Designing a minibinder against BarA

The target is the hybrid sensory histidine kinase BarA, in an archaeal sequence that may represent a single domain. The binding site spans helices, a strand and nearby loops, and a 65-residue helical binder lies against it. All structures and binding outcomes here come from computer prediction, with no laboratory measurement behind them.

Target sequence: MSVMLVEDNPEDVFFTKRVLKQSGIEQITVVGDGQAALVTLEEMAADGRLPNLVLLDINLPVMGGIALLKRLKKNPRLSGIPVVMLTGSNVDCDIQTSYDLGASSYLVKPISKEALQLVLASVFP

Starting binder: QRRLIRRIIRTAIEQIKNMLFFYIREQKREKGNKEKKRKLAEQTIELIREIIEDAIEEIREVLSQ

In silico complex, binder last:
């Protein structure tokens, strides 16, 4: 299983990668900005190497996480990739907005192995 | 020592809280599929039990030092 992590905060990148690896996910592509994520995903699509999942921080600088989600879901080459939002709170109003825009699920930072397990079971039944 | 135990407990409570909120939201989103709802409930309970067991083990390790 391959995952793209779109996250600009180095502490959050470090912690999230650790949980992913603890869960047996070793193929991790980290991108710190929304435009770079789009470029990288389009290159991966051209090479037939799309990730199985995108973890997308709602609070990205410049291009916010909701804006990136919209762009991913409007692009027919990328819209099939499940997107799980990363949020700072389980009561964030953007959670519902994310679902309305086609997000598959969400996780609250700092993520746990158990929460990741539950979300992956929901997204990949 | 007391601070470490308090942090272990607080972390476990926060993890359980986040899982319960996720469960409630997913139950509302699952329309008409009783098997999927039951499976989600069972998975959520099992993972909460694991969180509690792990927290207890961490506390036992602290107390054994």
């Amino acid at each position: 299983m391959s995952v793209m992590l779109v996250e600009d905060n180095p502490e959050d990148v470090f912690f999230t990668k650790r949980v992913l690896k603890q869960s047996g996910i070793e193929q991790i592509t980290v991108v710190g900005d929304g435009q770079a994520a789009l470029v990288t995903l389009e290159e991966m699509a051209a090479d037939g190497r799309l990730p199985n999942l995108v973890l997308l921080d709602i609070n990205l600088p410049v291009m916010g996480g909701i804006a990136l989600l919209k762009r991913l879901k409007k692009n027919p080459r990328l819209s099939g990739i499940p997107v799980v939002m990363l949020t700072g709170s389980n009561v964030d109003c953007d959670i519902q907005t994310s679902y309305d825009l086609g997000a598959s699920s969400y996780l609250v930072k700092p993520i746990s192995k158990e929460a990741l397990q539950l979300v992956l079971a929901s997204v990949f039944p | 020592q007391r601070r470490l135990i308090r942090r272990i407990i607080r972390t476990a409570i926060e993890q359980i809280k986040n899982m319960l909120f996720f469960y409630i939201r997913e139950q509302k989103r699952e329309k008409g599929n009783k098997e999927k709802k039951r499976k989600l409930a069972e998975q959520t309970i099992e993972l909460i039990r694991e969180i509690i067991e792990d927290a207890i083990e961490e506390i036992r390790e602290v107390l054994s030092q």

Q: In the binder's first helix, Glu26 hydrogen-bonds to the target's Tyr99. What does E26Y do?

A: Predicted binding is essentially unchanged. Tyr26 rests against the target's Ser122, and the binder's Phe22 and Leu40 reach that serine too, while its Gln15 leaves the target's Ser112. The gains and losses may cancel. The starting design stays.

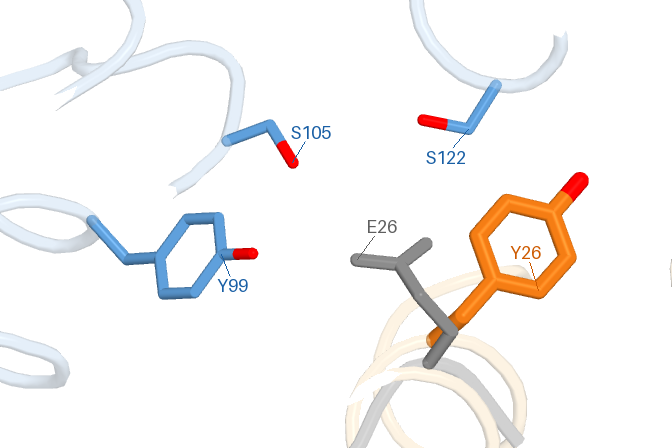
E26Y with the target's Tyr99 and Ser122, showing the old side chain in gray, the new one in orange and target residues in blue. In every panel, a dashed line is a polar contact in that particular model; the text counts only contacts that most of the models share.

Q: Binder Arg25 hydrogen-bonds to the target's Asn90 backbone and Tyr106, and lies against Ile95 and Tyr99. On the second helix, Leu40 touches the target's Leu118, while Leu47 meets Glu114, Gln117 and Leu118. What happens with R25S, L40I and L47M together?

A: Predicted binding is reduced, and the variant cannot be placed reliably on the target. Serine probably lacks arginine's reach, but no single mutation can be blamed. None is kept.

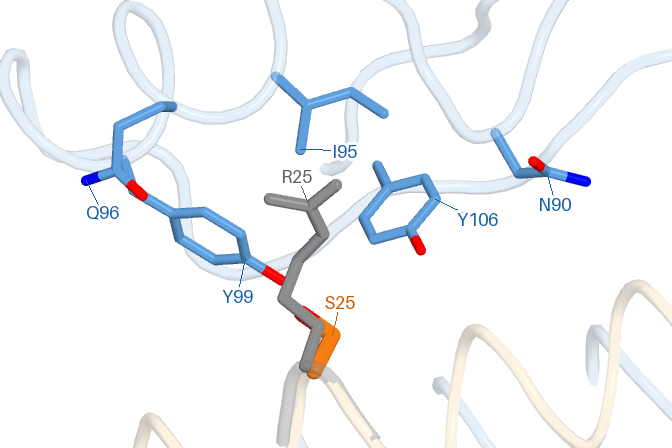
R25S, laid onto the earlier design's pose, with the target's Asn90, Ile95, Tyr99 and Tyr106.

Q: What about L47H alone, replacing the leucine that lies against the target's Glu114, Gln117 and Leu118?

A: It is predicted to be damaging and is dropped. The binder's position becomes uncertain, perhaps because a rigid ring fits poorly against this target helix.

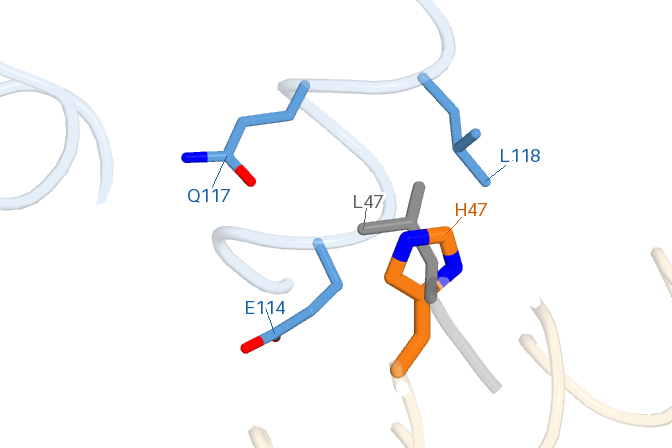
L47H with the target's Glu114, Gln117 and Leu118.

Q: Lys36, on the binder's second helix, has no consistent contact with the target. Does K36R matter?

A: The mutation is predicted to be tolerated, with no clear gain. Arg36 keeps the positive charge and only grazes the target's Ser122 and Pro125, probably too lightly to help. Lysine stays.

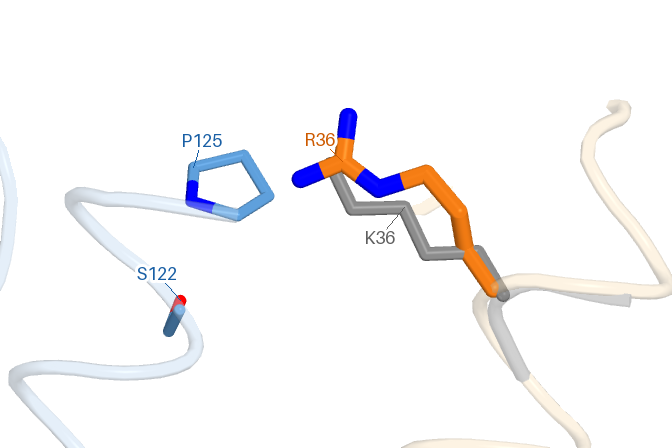
K36R with the target's Ser122 and Pro125.

Q: Arg29, on the binder's first helix, leans on the target's Tyr99. How does R29H fare?

A: The modelled interface deteriorates, leaving no dependable binding arrangement. Histidine is shorter and mostly uncharged, so it may not engage the aromatic ring as arginine can. Arg29 stays.

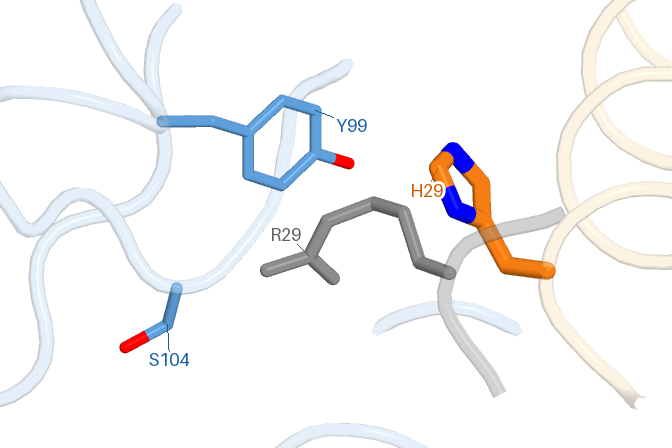
R29H with the target's Tyr99 and Ser104.

Q: Gln15, on the binder's first helix, touches Ser112 in a target loop. What follows from Q15H?

A: Predicted binding is improved, making this the best design so far. His15 still touches Ser112, and the binder's Asp54 gains a salt bridge to the target's Lys113. The ring may seat the binder in a way that favors that pairing.

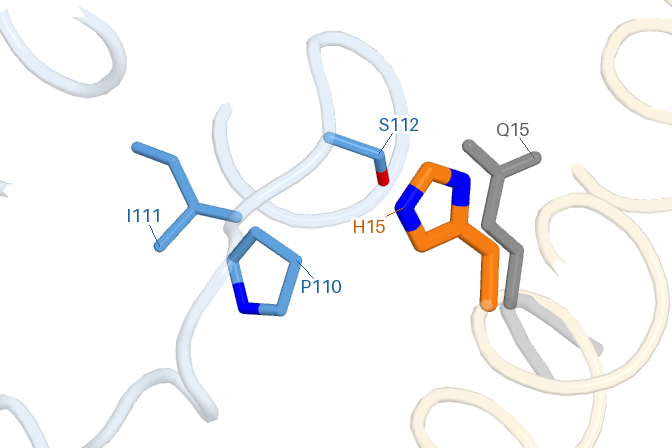
Q15H with the target's Pro110, Ile111 and Ser112.

Q: L47G removes the binder side chain that meets the target's Glu114, Gln117 and Leu118. What is the result?

A: The modelled interface improves, and Gly47 is carried forward. It only brushes Glu114. Glycine usually costs helix stability, but here the missing side chain may let binder and target settle closer together.

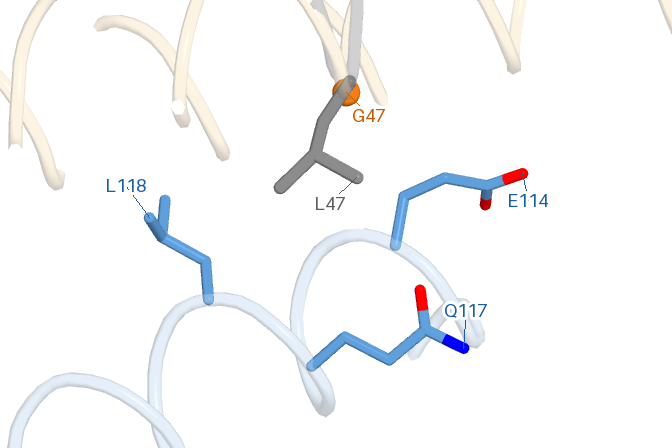
L47G with the target's Glu114, Gln117 and Leu118.

Q: With binder Gly47 just brushing the target's Glu114, what does G47S do?

A: Predicted binding is sharply reduced, so glycine stays. Ser47 makes faint contact with the target's Glu114 and Leu118, while the binder's Met19 reaches Ala115 and its Arg25 reaches Tyr99. These contacts do not explain the loss, though even a small side chain may hinder a close approach.

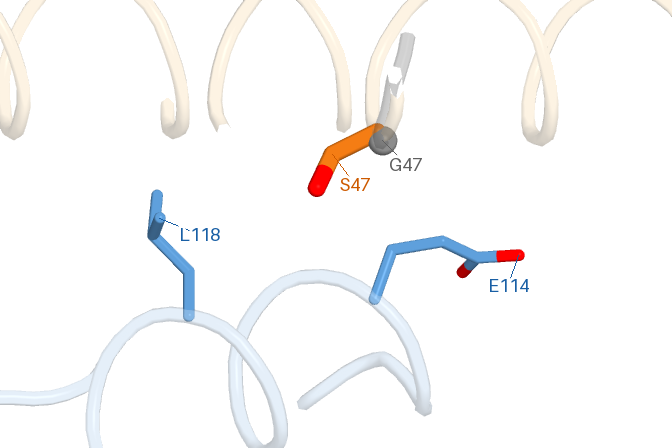
G47S with the target's Glu114 and Leu118.

Q: Binder Glu26 still hydrogen-bonds to the target's Tyr99. How does E26R compare?

A: It is predicted to be severely damaging, with no reliable placement of the binder, and is discarded. Tyrosine gave up the same hydrogen bond harmlessly, so the likelier problem is another positive charge near the binder's own Arg25 and Arg29.

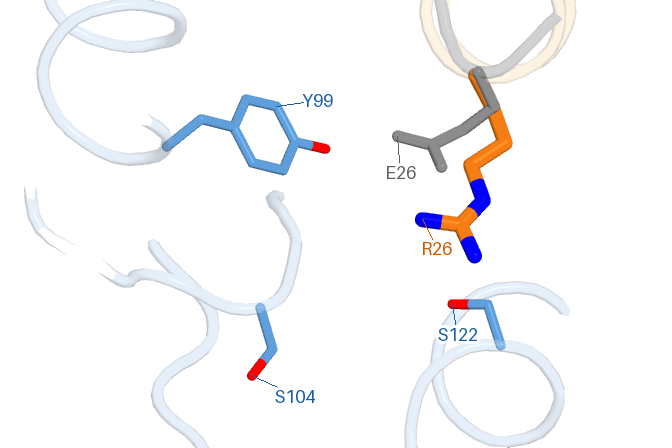
E26R with the target's Tyr99, Ser104 and Ser122.

Q: Asn18, on the binder's first helix, hydrogen-bonds to the target's Asn90 and touches Val108. What does N18H bring?

A: The modelled interface deteriorates badly, and Asn18 stays. His18 lies along the target's Tyr106, Leu107 and Val108 but loses the bond to Asn90. The small amide probably supplies a polar match that extra packing cannot replace.

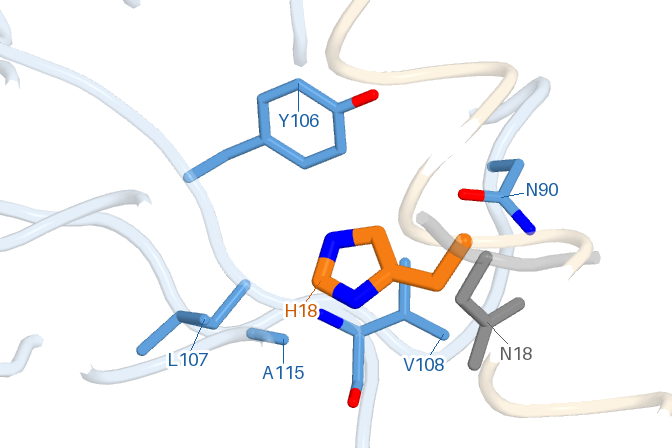
N18H with the target's Asn90, Tyr106, Leu107 and Val108.

Q: Met19, on the binder's first helix, now sits against the target's Glu114 and Leu118. What about M19L?

A: Leucine is predicted to be advantageous and joins the best design so far. It keeps those contacts and adds the target's Ala115. Methionine also reached Ala115 in poorer variants, so the benefit may come from leucine's branched, less flexible shape.

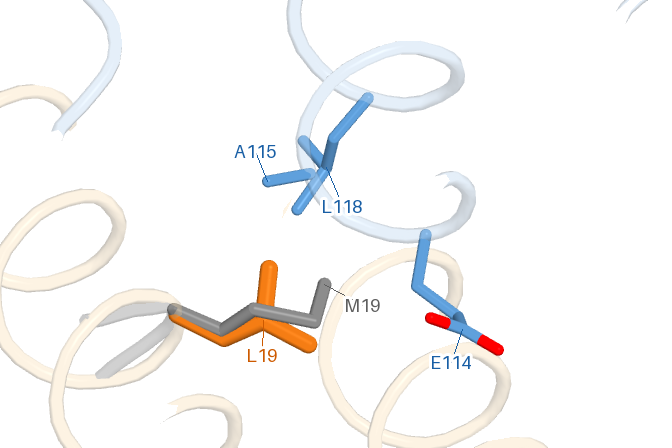
M19L with the target's Glu114, Ala115 and Leu118.

Q: Gln43, on the binder's second helix, rests on the target's Leu118. What happens with Q43V?

A: Predicted binding is greatly reduced, and glutamine is retained. Val43 still touches Leu118, so the contacts offer no explanation. Valine branches close to the backbone, which may suit this helix poorly.

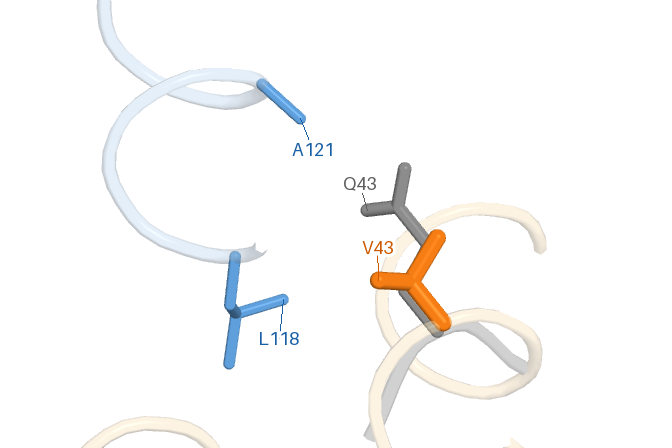
Q43V with the target's Leu118 and Ala121.

Q: Glu50, on the binder's second helix, lies against the target's Glu114, and both are negatively charged. What does E50S do?

A: The modelled interface improves, giving a new best design so far. Ser50 stays in contact with Glu114 and hydrogen-bonds to it. A neutral hydroxyl probably turns a repulsion into an attraction.

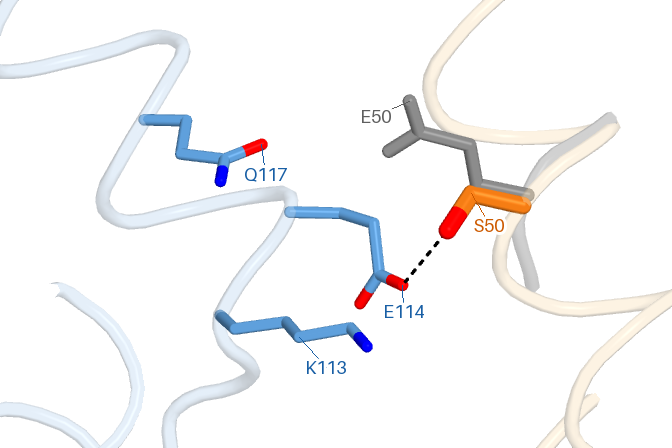
E50S with the target's Lys113, Glu114 and Gln117.

Q: G47K places a positive side chain where binder Gly47 grazes the target's Glu114. How does it fare?

A: It is predicted to be highly damaging, and Gly47 remains. Lys47 lies against the target's Glu114, Gln117 and Leu118 and hydrogen-bonds to Gln117, but forms no salt bridge. As with the other side chains here, the space it occupies seems to cost more than its contacts return.

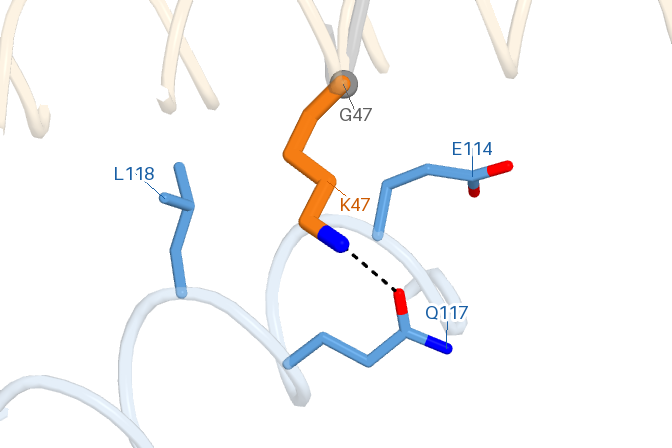
G47K with the target's Glu114, Gln117 and Leu118.

Q: Binder Tyr23 and Lys36 make no lasting target contact, and Glu26 hydrogen-bonds to the target's Tyr99. What do Y23N, E26Y and K36R do together?

A: Predicted binding is improved, and all three are carried forward. Asn23, on the first helix, has no regular target partner. Tyr26 rests on the target's Ser122, while Arg36 hydrogen-bonds to that serine's backbone and touches Pro125. Together they may secure this edge of the site. However, E26Y and K36R were each neutral in the starting design and Y23N is untested alone, so the credit cannot be assigned.

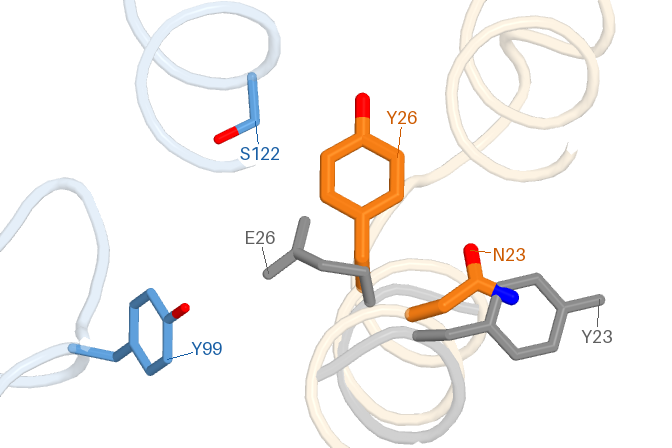
E26Y and Y23N with the target's Tyr99 and Ser122.

Q: Binder His15 touches the target's Ser112, Arg25 bonds to the Asn90 backbone and lies against Ile95 and Tyr106, and Arg60 has no stable target contact. What comes of H15N, R25H and R60E?

A: The modelled interface deteriorates, and none is kept. Asn15 still meets Ser112, and Glu60 finds no partner. His25 retains the backbone bond and Tyr106 but loses Ile95. Its shorter reach may matter, as may losing the ring at position 15, but the effects cannot be separated.

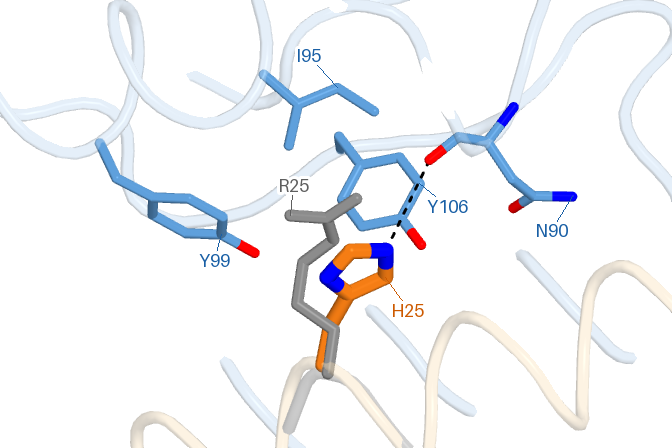
R25H with the target's Asn90, Ile95, Tyr99 and Tyr106.

The best design overall carries Q15H, M19L, Y23N, E26Y, K36R, L47G and E50S. Its predicted binding is greatly improved over the start, and its interface is modelled with confidence.

Final binder: QRRLIRRIIRTAIEHIKNLLFFNIRYQKREKGNKERKRKLAEQTIEGIRSIIEDAIEEIREVLSQ

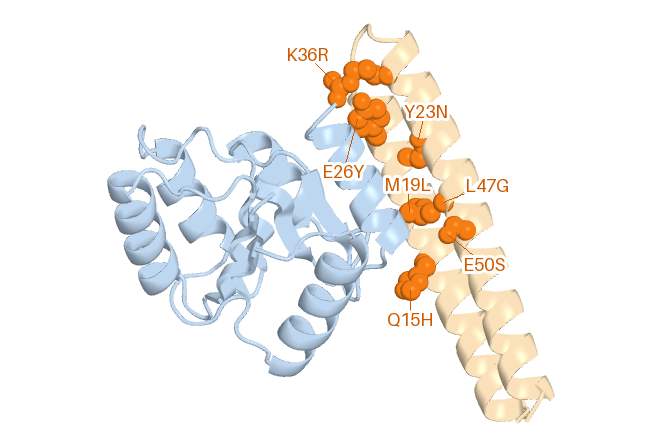
The final complex, with the target in pale blue, the binder in pale orange and side chains that differ from the start as orange spheres.

So what does this target want? On the binder's first helix, the predictions favor histidine at 15 beside the target's Ser112, a small amide at 18 for Asn90, and leucine at 19 against Glu114 and Ala115. Binder Phe22, never varied, covers the target's hydrophobic Tyr106, Leu118 and Val119. Long arginines at 25 and 29 reach the target's Asn90 backbone, Ile95, Tyr106 and Tyr99, though only Arg29 was tested alone.

On the second helix, the predictions favor glutamine over valine at 43, glycine at 47 and a neutral hydrogen-bond donor at 50 facing the target's Glu114. Binder Leu40 rests on the target's Leu118, and Asp54 pairs with Lys113. Tyr26 and Arg36 near the target's Ser122 are favored as a set with Asn23. The predictions argue against histidine at 18 or 29, arginine at 26, a negative charge at 50, and every side chain tried at 47, even when it adds contacts.